# Editing a minibinder against 8-oxo-dGTP diphosphatase

Target, 8-oxo-dGTP diphosphatase: MSDSSSSPRPRRPLARPGFDPATQPWVLANDSLPAVPTRLLTPESLRGTLSQPSTWTLELSRDTDLRYPGREGAPVPAAVLIPLVTRDNGVSIMLTQRAAHLHDHAGQISFPGGRIELSDSTPEAAALREAQEETGLPSSYVEVLGSMPPYLTATGFSIIPVVSLVRPGFDLAPDAFEVAEVFEVPLSFLMDPANHRLYEARLEDGRVRQYYGMPYGKHFIWGATAGMLRNLYHLLRHGFEPR

Starting binder: MLFTLEQVKEALEELKESNEGFSEIVIDELIELFEEYEGEEFDEEDLKQFASWYSQESNSSFGAYDIIDEVIESM

Folding the sequences together gives this model.
């Protein structure tokens, strides 16, 4: 007897009009801001700057509570690792791209990281744990330089960015279920505000979103990741000058 | 296996009331996203798809995937 509800029939995929952050209107966010000179981006200079940071001004998240105004309770604590890989041709930043799901959406580009768990002794420990879980990067390759002030997100997170140097020669083992790619971007590219775009998107309900975007080849770095990179730029442009 | 909107919302509400450190903002916004699809049923791949849509639209790399993973495990 045929059983209509149990008959094999493909389900229709659910659909949603996509929001593409890379195609929104933008302006350069470089007014009166110089690139960080390459002499300040060496491992020696980075260690110096993070050990004795000068005064600098934190930019808050620009994508504020336009989607969920008013927030009660403490933000959820999180940490990310900002991994500065020491290469012969200059320092780079290691980033992950999340595995795309089903319908050809490119996944989010982010630093390795996540929530700080009760078992984590420090935000630095959380950042190292998450980096090893997501990418296989062993903590023995990682020299923590210091942390930046928390980055508060519109989605209720307080993210502590942990800046670190990473010795080359590691072997990665990305979690292929969660991570489609681990890649590197020159630190000098990201520390040049000529590559910082301030996007403004008008949503269908009339709300307006602002966010930084930093296109690099096929990769579009935006949102909280770009916001933390913008603050790293401010930190480093006031940084220690090597002798 | 297919889940109803009510089952998904109940699982999300339970996480919101748990003391496990999930963002209530993300949970509430995920509920609102699922409510746009009233009348549909959802499999595990649909739930993961909602985390992906949310993450792209929210300008945030945190939270929705962990929440959806926990919802899937609870059901």
């Amino acid at each position: 007897m045929s059983d209509s509800s149990s008959s094999p029939r493909p389900r229709r995929p659910l659909a949603r009009p996509g929001f593409d952050p890379a195609t929104q209107p933008w302006v350069l966010a470089n007014d009166s801001l110089p690139a960080v000179p390459t002499r300040l981006l060496t491992p020696e200079s980075l260690r110096g700057t993070l050990s004795q940071p000068s005064t600098w001004t934190l930019e808050l998240s620009r994508d504020t509570d336009l989607r969920y105004p008013g927030r009660e309770g403490a933000p959820v604590p999180a940490a990310v690792l900002i991994p500065l890989v020491t290469r012969d041709n200059g320092v780079s930043i290691m980033l992950t791209q999340r595995a795309a799901h089903l319908h050809d959406h490119a996944g989010q580009i982010s630093f390795p990281g996540g929530r700080i768990e009760l078992s984590d002794s420090t935000p630095e420990a959380a950042a190292l744990r998450e980096a090893q879980e997501e990418t296989g990067l062993p903590s023995s390759y990682v020299e923590v330089l210091g942390s930046m002030p928390p980055y508060l997100t519109a989605t209720g997170f307080s993210i502590i960015p942990v800046v670190s140097l990473v010795r080359p020669g590691f072997d990665l083992a990305p979690d292929a279920f969660e991570v489609a790619e681990v890649f590197e971007v020159p630190l000098s590219f990201l520390m040049d505000p000529a590559n910082h775009r301030l996007y403004e998107a008008r949503l269908e309900d009339g709300r307006v979103r602002q966010y930084y975007g930093m296109p690099y080849g096929k990769h579009f770095i935006w949102g909280a990741t770009a916001g933390m990179l913008r603050n790293l730029y401010h930190l480093l442009r006031h940084g220690f000058e090597p002798r | 296996m297919l889940f109803t909107l009510e089952q998904v919302k109940e699982a999300l509400e339970e996480l919101k009331e748990s003391n496990e450190g999930f963002s209530e903002i993300v949970i509430d916004e995920l509920i609102e996203l699922f409510e746009e699809y009233e009348g549909e049923e959802f499999d595990e791949e649909d739930l993961k798809q909602f985390a992906s849509w949310y993450s792209q639209e929210s300008n945030s790399s945190f939270g929705a995937y962990d929440i959806i993973d926990e919802v899937i495990e609870s059901m």

All structures and changes in binding described here are computed predictions, not measurements.

## Mutant 1: Phe22→Tyr, Val26→Phe, Glu45→Met

Predicted affinity falls sharply, and the starting design remains the reference. There, the three binder residues contact target Arg115, Thr155 and His101, respectively. The mutant cannot be placed reliably on the target, so its contacts offer no explanation.

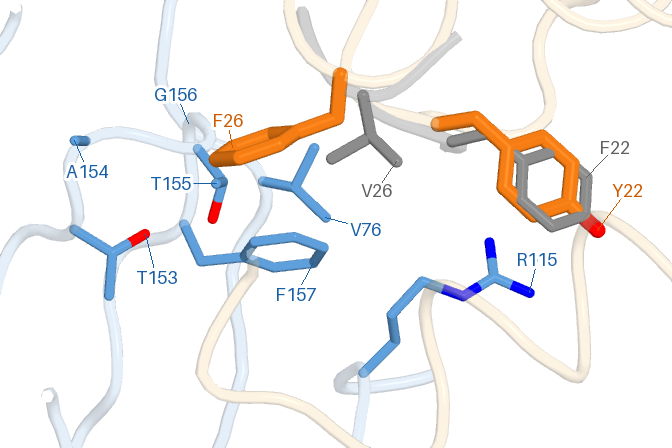
Phe22→Tyr and Val26→Phe laid onto the earlier pose near target Arg115 and Thr155, with old side chains gray, new ones orange and target residues blue. Each close-up shows one of several predicted models, with close polar atoms joined by dashes; only those that persist from model to model count as bonds in the text.

## Mutant 2: Gln56→Tyr, Asn59→Gly

Predicted affinity rises, making this mutant the reference. Where glutamine only grazes the target, binder Tyr56 hydrogen-bonds to target Asp20 and rests against Pro21 and His105. Binder Gly59 gives up asparagine's contacts with target Tyr211, Trp222 and Gly223 for a backbone hydrogen bond with Ala224. The ring may fill unused space while glycine lets the loop approach, but their contributions cannot be separated.

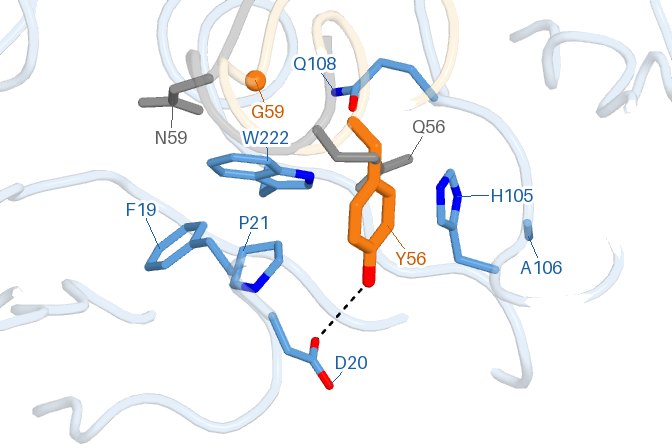
Gln56→Tyr and Asn59→Gly with target Asp20, Pro21, His105 and Trp222.

## Mutant 3: Glu29→Asp, Phe50→His

This pair lowers predicted affinity and is dropped. The shorter binder Asp29 no longer reaches target Tyr68. Binder His50 still touches target Leu14, though its polar ring is probably a poorer partner for leucine than phenylalanine is.

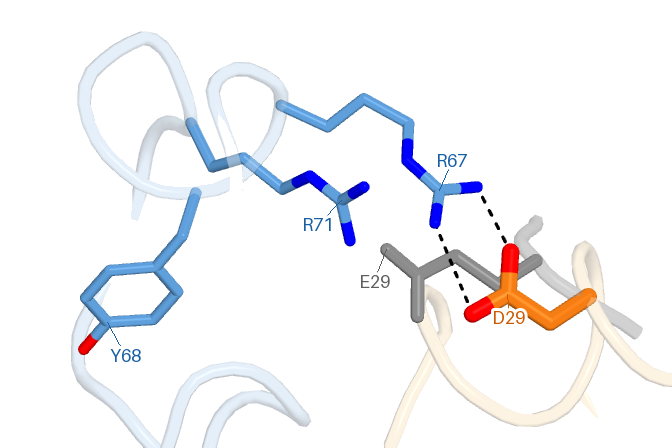
Glu29→Asp beside target Arg67, Tyr68 and Arg71.

## Mutant 4: Gly21→Ser, Asp28→Glu, Ser60→Arg

A large fall in predicted affinity leaves the reference unchanged. Binder Ser21 keeps the backbone hydrogen bond to target Arg115, and binder Glu28 and Arg60 gain salt bridges with target Arg71 and Asp63. However, Arg60 also brings positive charge close to target Arg209, and that repulsion may outweigh the gains.

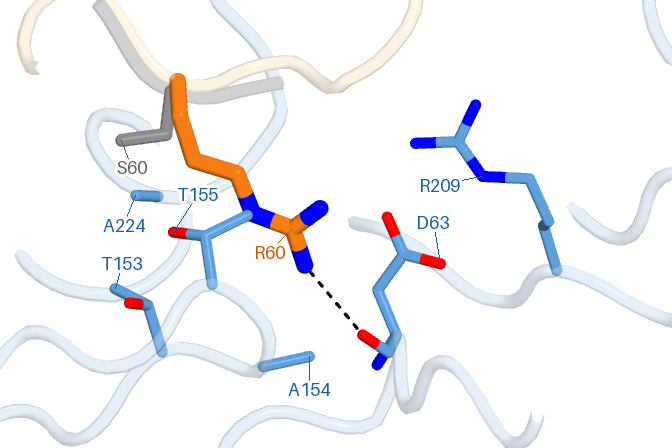
Ser60→Arg among target Asp63, Thr155 and Arg209.

## Mutant 5: Glu24→Arg, Asp43→Glu, Gly63→Ile

Predicted affinity drops steeply, so no edit is kept. Binder Arg24 finds no stable partner, and Glu43 preserves the salt bridge with target Arg11. In binder helix 4, Ile63 meets target Phe157, while binder Gly21 loses its hydrogen bond to target Arg115. The added bulk might displace that loop.

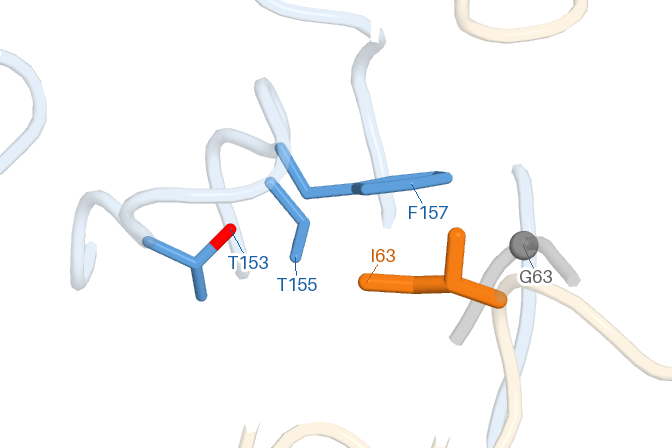
Gly63→Ile near target Thr153, Thr155 and Phe157.

## Mutant 6: Lys48→Arg, Ser58→Thr, Ser60→Asp

Together these edits raise predicted affinity and enter the reference. Binder Arg48 reaches target Phe177 as well as His101, while binder Thr58 loses a backbone hydrogen bond to target Arg209. In the binder's adjoining loop, Asp60 hydrogen-bonds to target Thr155. An acid plausibly suits this spot, where arginine encounters a like charge.

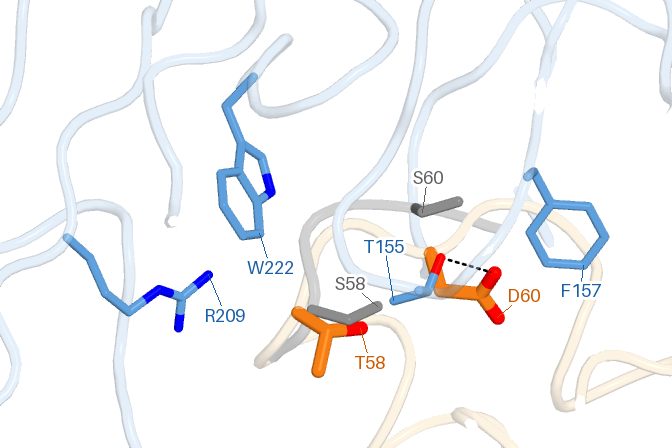
Ser58→Thr and Ser60→Asp with target Thr155, Arg209 and Trp222.

## Mutant 7: Arg48→Lys, Tyr56→Ile

Predicted affinity falls, and the reference stands. Binder Lys48 retains both of arginine's partners, but Ile56 merely brushes the surface and lacks tyrosine's hydrogen bonds to target Asp20 and His105. This suggests a role for the polar aromatic side chain, although neither edit is tested alone.

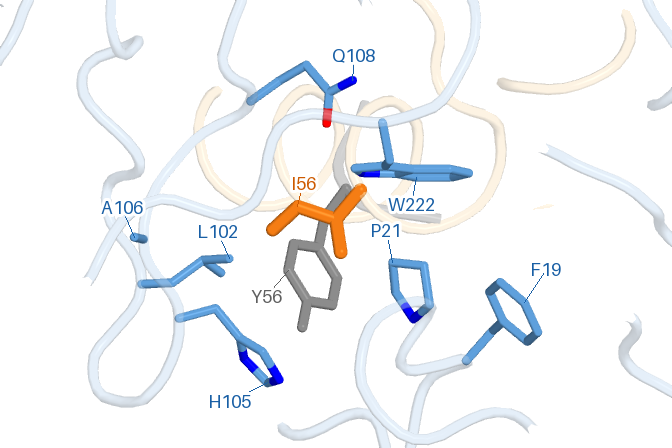
Tyr56→Ile facing target Pro21, Leu102 and His105.

## Mutant 8: Phe22→Glu, Ile25→Trp, Glu36→Leu

The mutant loses heavily in predicted affinity and is set aside. Binder Glu22 touches target Val76 instead of Arg115, and binder Glu20 and Gly21 lose their backbone bonds to that arginine. Binder Trp25 trades target Thr155 for Leu66 and Arg71, while binder Leu36 cannot maintain the salt bridge with target Arg16. New packing apparently fails to replace these polar anchors.

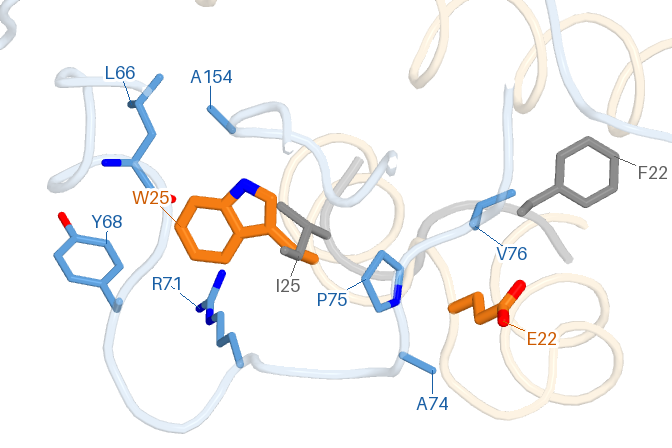
Ile25→Trp and Phe22→Glu near target Leu66, Arg71 and Val76.

## Mutant 9: Glu41→Gln, Gly59→Met

Predicted affinity falls far below the reference, which is retained. Binder Gln41 loses the backbone hydrogen bond to target Arg11. Binder Met59 lies against target Tyr211, Trp222 and Gly223, but binder Tyr56 loses its hydrogen bonds, suggesting that the long side chain unsettles its neighbors.

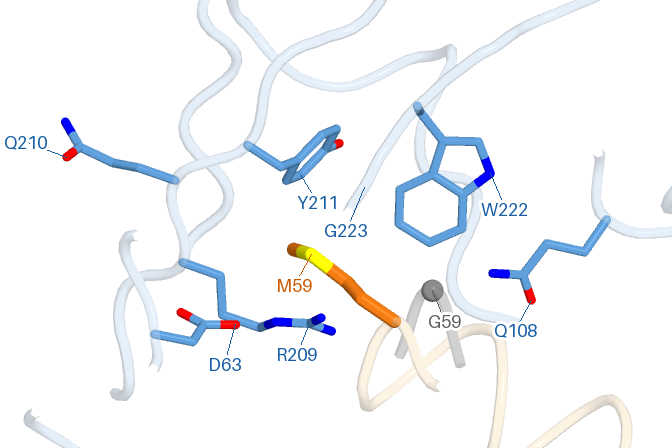
Gly59→Met against target Tyr211, Trp222 and Gly223.

## Mutant 10: Glu40→Ile, Phe42→Met, Arg48→Met

These edits cut predicted affinity sharply and are discarded. Binder positions 40 and 42 both release target Leu14, with Ile40 touching target Pro10 instead. Binder Met48 keeps arginine's contacts without its charge. Polar links to target Arg11, Arg16 and Arg115 also disappear, so the disturbance seems to spread.

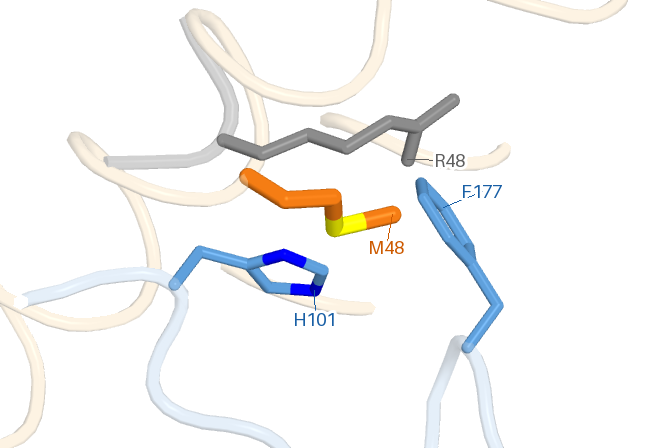
Arg48→Met beside target His101 and Phe177.

## Mutant 11: Val26→Thr, Arg48→Ser, Glu57→Trp

Predicted affinity is much lower, and the reference holds. Binder Thr26 gains a hydrogen bond to the backbone of target Thr155, but the short binder Ser48 misses target Phe177. Binder Trp57 forfeits the salt bridge with target Arg16, a plausible cost of placing a neutral ring where an acid meets arginine.

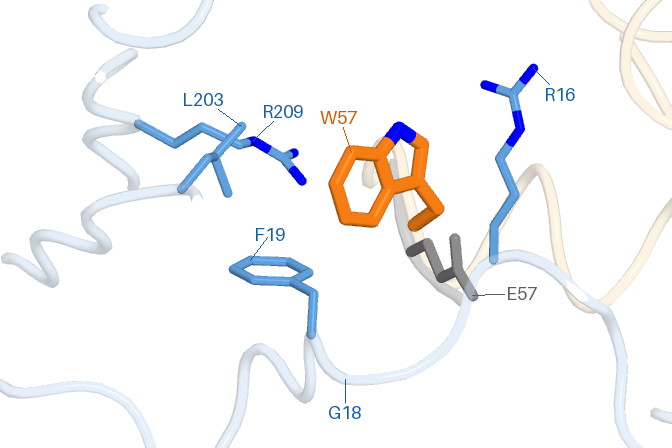
Glu57→Trp with target Arg16, Phe19 and Arg209.

## Mutant 12: Leu33→Met, Ser52→Asp, Gly59→Ser

A rise in predicted affinity makes this the new reference. Binder Met33 stays against target Arg16. Binder Asp52 keeps serine's contacts with target His101 and Leu102 and adds Ala100. Binder Ser59 settles against target Trp222 and Gly223 and hydrogen-bonds to the Ala224 backbone. The gain may come from adding contacts with little extra bulk.

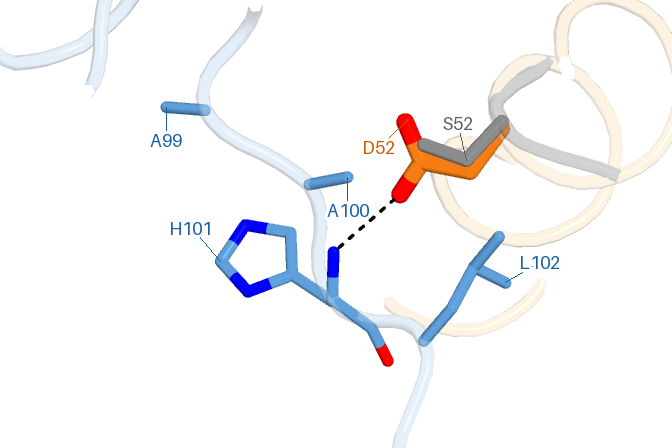
Ser52→Asp alongside target Ala100, His101 and Leu102.

## Mutant 13: Glu20→Asp, Glu57→Leu, Ser59→Thr

Predicted affinity falls steeply, and nothing carries forward. Binder Asp20 and Thr59 preserve the hydrogen bonds to target Arg115 and Ala224. Binder Leu57 shifts to target Pro17 and loses the Arg16 salt bridge. As with tryptophan, the missing charge is a likely contributor.

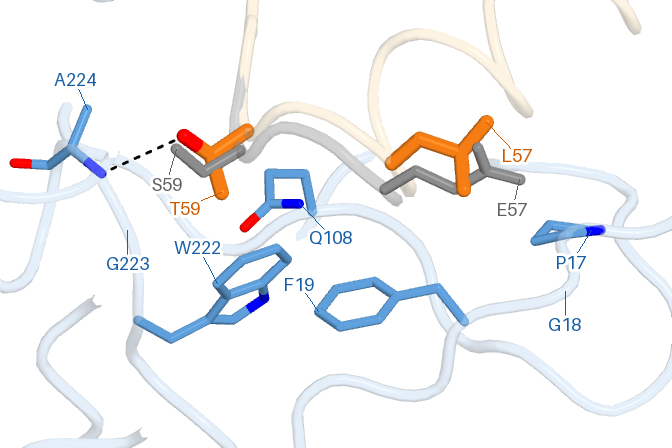
Glu57→Leu and Ser59→Thr with target Pro17, Trp222 and Ala224.

## Mutant 14: Gly21→Leu, Ser59→Val, Phe62→Val

The result is a large loss of predicted affinity, so the reference stays. Binder Leu21 and Val59 keep their positions' partners. Binder Val62 still touches target Gly114 and Phe157 but falls short of Ala78, Gly113 and Ile159, probably leaving a hydrophobic pocket underfilled.

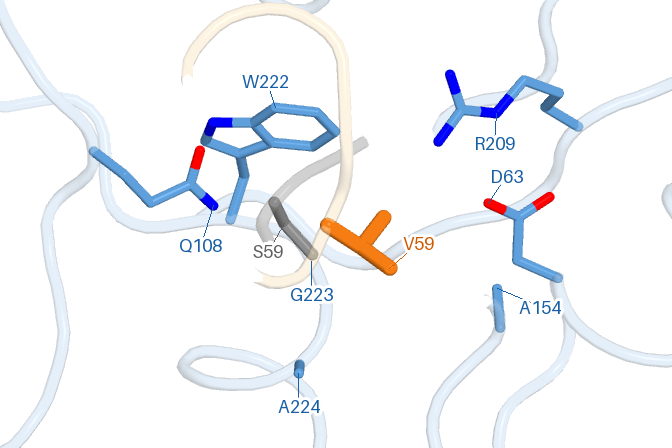
Ser59→Val near target Trp222, Gly223 and Ala224.

## Mutant 15: Ile25→Leu, Phe42→Met, Gln49→Met

Predicted affinity declines, and the edits are dropped. Binder Leu25 keeps target Thr155 but exchanges Arg71 for Tyr68. Binder Met49 fits more closely against target Leu14, His101 and Leu102, whereas binder Met42 and Glu40 lose Leu14. The flexible methionine at 42 again appears a poor substitute for the ring.

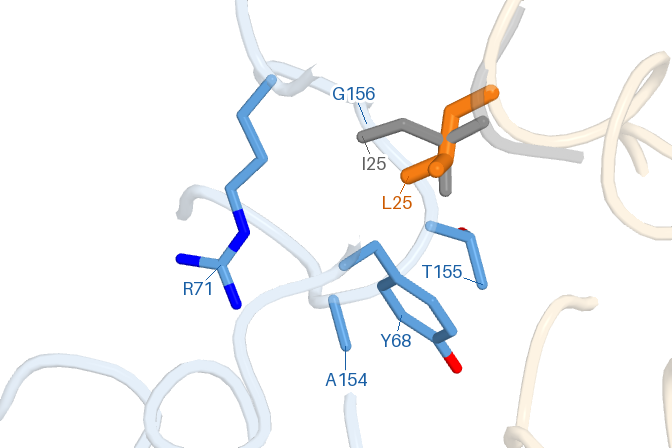
Ile25→Leu among target Tyr68, Arg71 and Thr155.

## Mutant 16: Ile25→Phe, Glu40→Asn, Asp66→Leu

Predicted affinity plunges, leaving the reference in place. The binder shifts, its Phe25 moving to target Leu66, Arg67 and Glu72 and its Asn40 leaving target Leu14. Binder Leu66 exchanges a salt bridge with target Arg115 for contact with Gly114 and Phe157. Binder Glu20 now pairs with that arginine, but the loop's backbone bonds to it vanish, which may contribute.

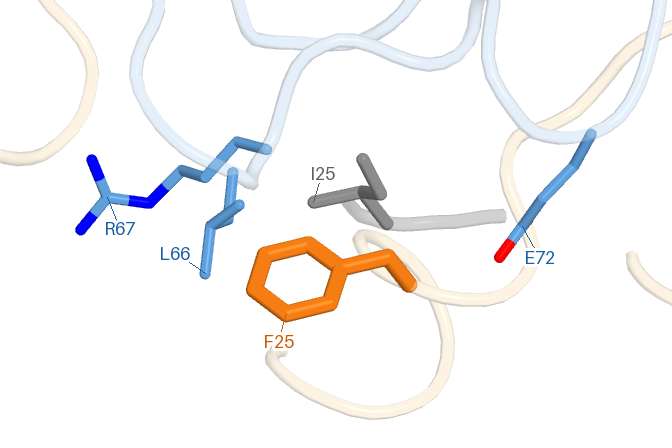
Ile25→Phe near target Leu66, Arg67 and Glu72, with the old binder laid onto the new pose.

## Mutant 17: Asp46→Trp, Ser61→Tyr

This pair greatly reduces predicted affinity and is not kept. Binder Tyr61 makes extensive new contacts, including hydrogen bonds to target Thr225 and the Phe111 backbone. Binder Trp46 loses both the salt bridge with target Arg11 and contact with Leu14, as do binder Glu40 and Phe42 with that leucine. Those losses, or crowding by tyrosine, may outweigh the gains.

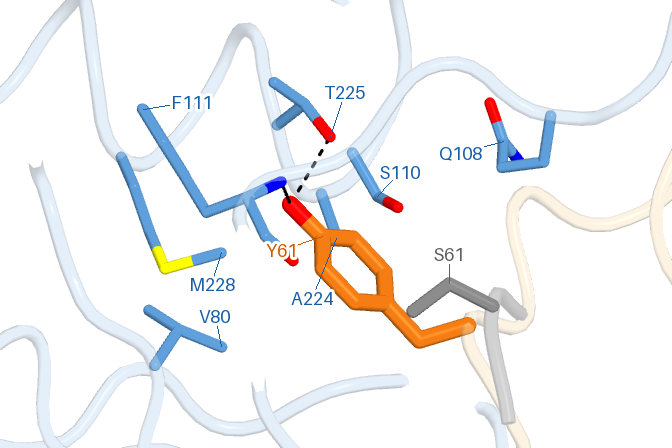
Ser61→Tyr among target Val80, Phe111, Thr225 and Met228.

## What the target wants from a binder

The best design is mutant 12, with predicted affinity far above the start. It carries Leu33→Met, Lys48→Arg, Ser52→Asp, Gln56→Tyr, Ser58→Thr, Asn59→Ser and Ser60→Asp, and its interface is modelled with confidence.

Final binder: MLFTLEQVKEALEELKESNEGFSEIVIDELIEMFEEYEGEEFDEEDLRQFADWYSYETSDSFGAYDIIDEVIESM

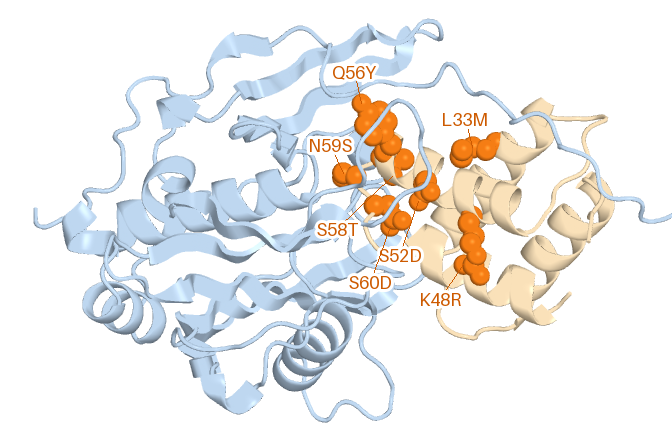
The final complex, with the target pale blue, the binder pale orange and side chains that differ from the start as orange spheres.

Because every mutant combines edits, preferences at single positions are inferences. The predictions favor acids facing the target's arginines: binder Asp43 and Asp46 at Arg11, binder Glu36 and Glu57 at Arg16, and binder Asp66 at Arg115, which also holds the backbone of binder residues 20 and 21.

They also favor aromatic rings at binder positions 42 and 50, joining Trp53 around target Leu14, and at 62, beside target Phe157 and Ile159. Binder position 56 suits a tyrosine that both packs and hydrogen-bonds, and 48 an arginine long enough to reach target Phe177. The loop after binder helix 3 does best with a small serine at 59 and an aspartate at 60.

The predictions disfavor replacing the anchoring acids with hydrophobic residues, positive charge at binder position 60, long or branched side chains at 59, and large rings at 25. Extra contacts alone do not ensure higher predicted affinity, especially when established ones are lost.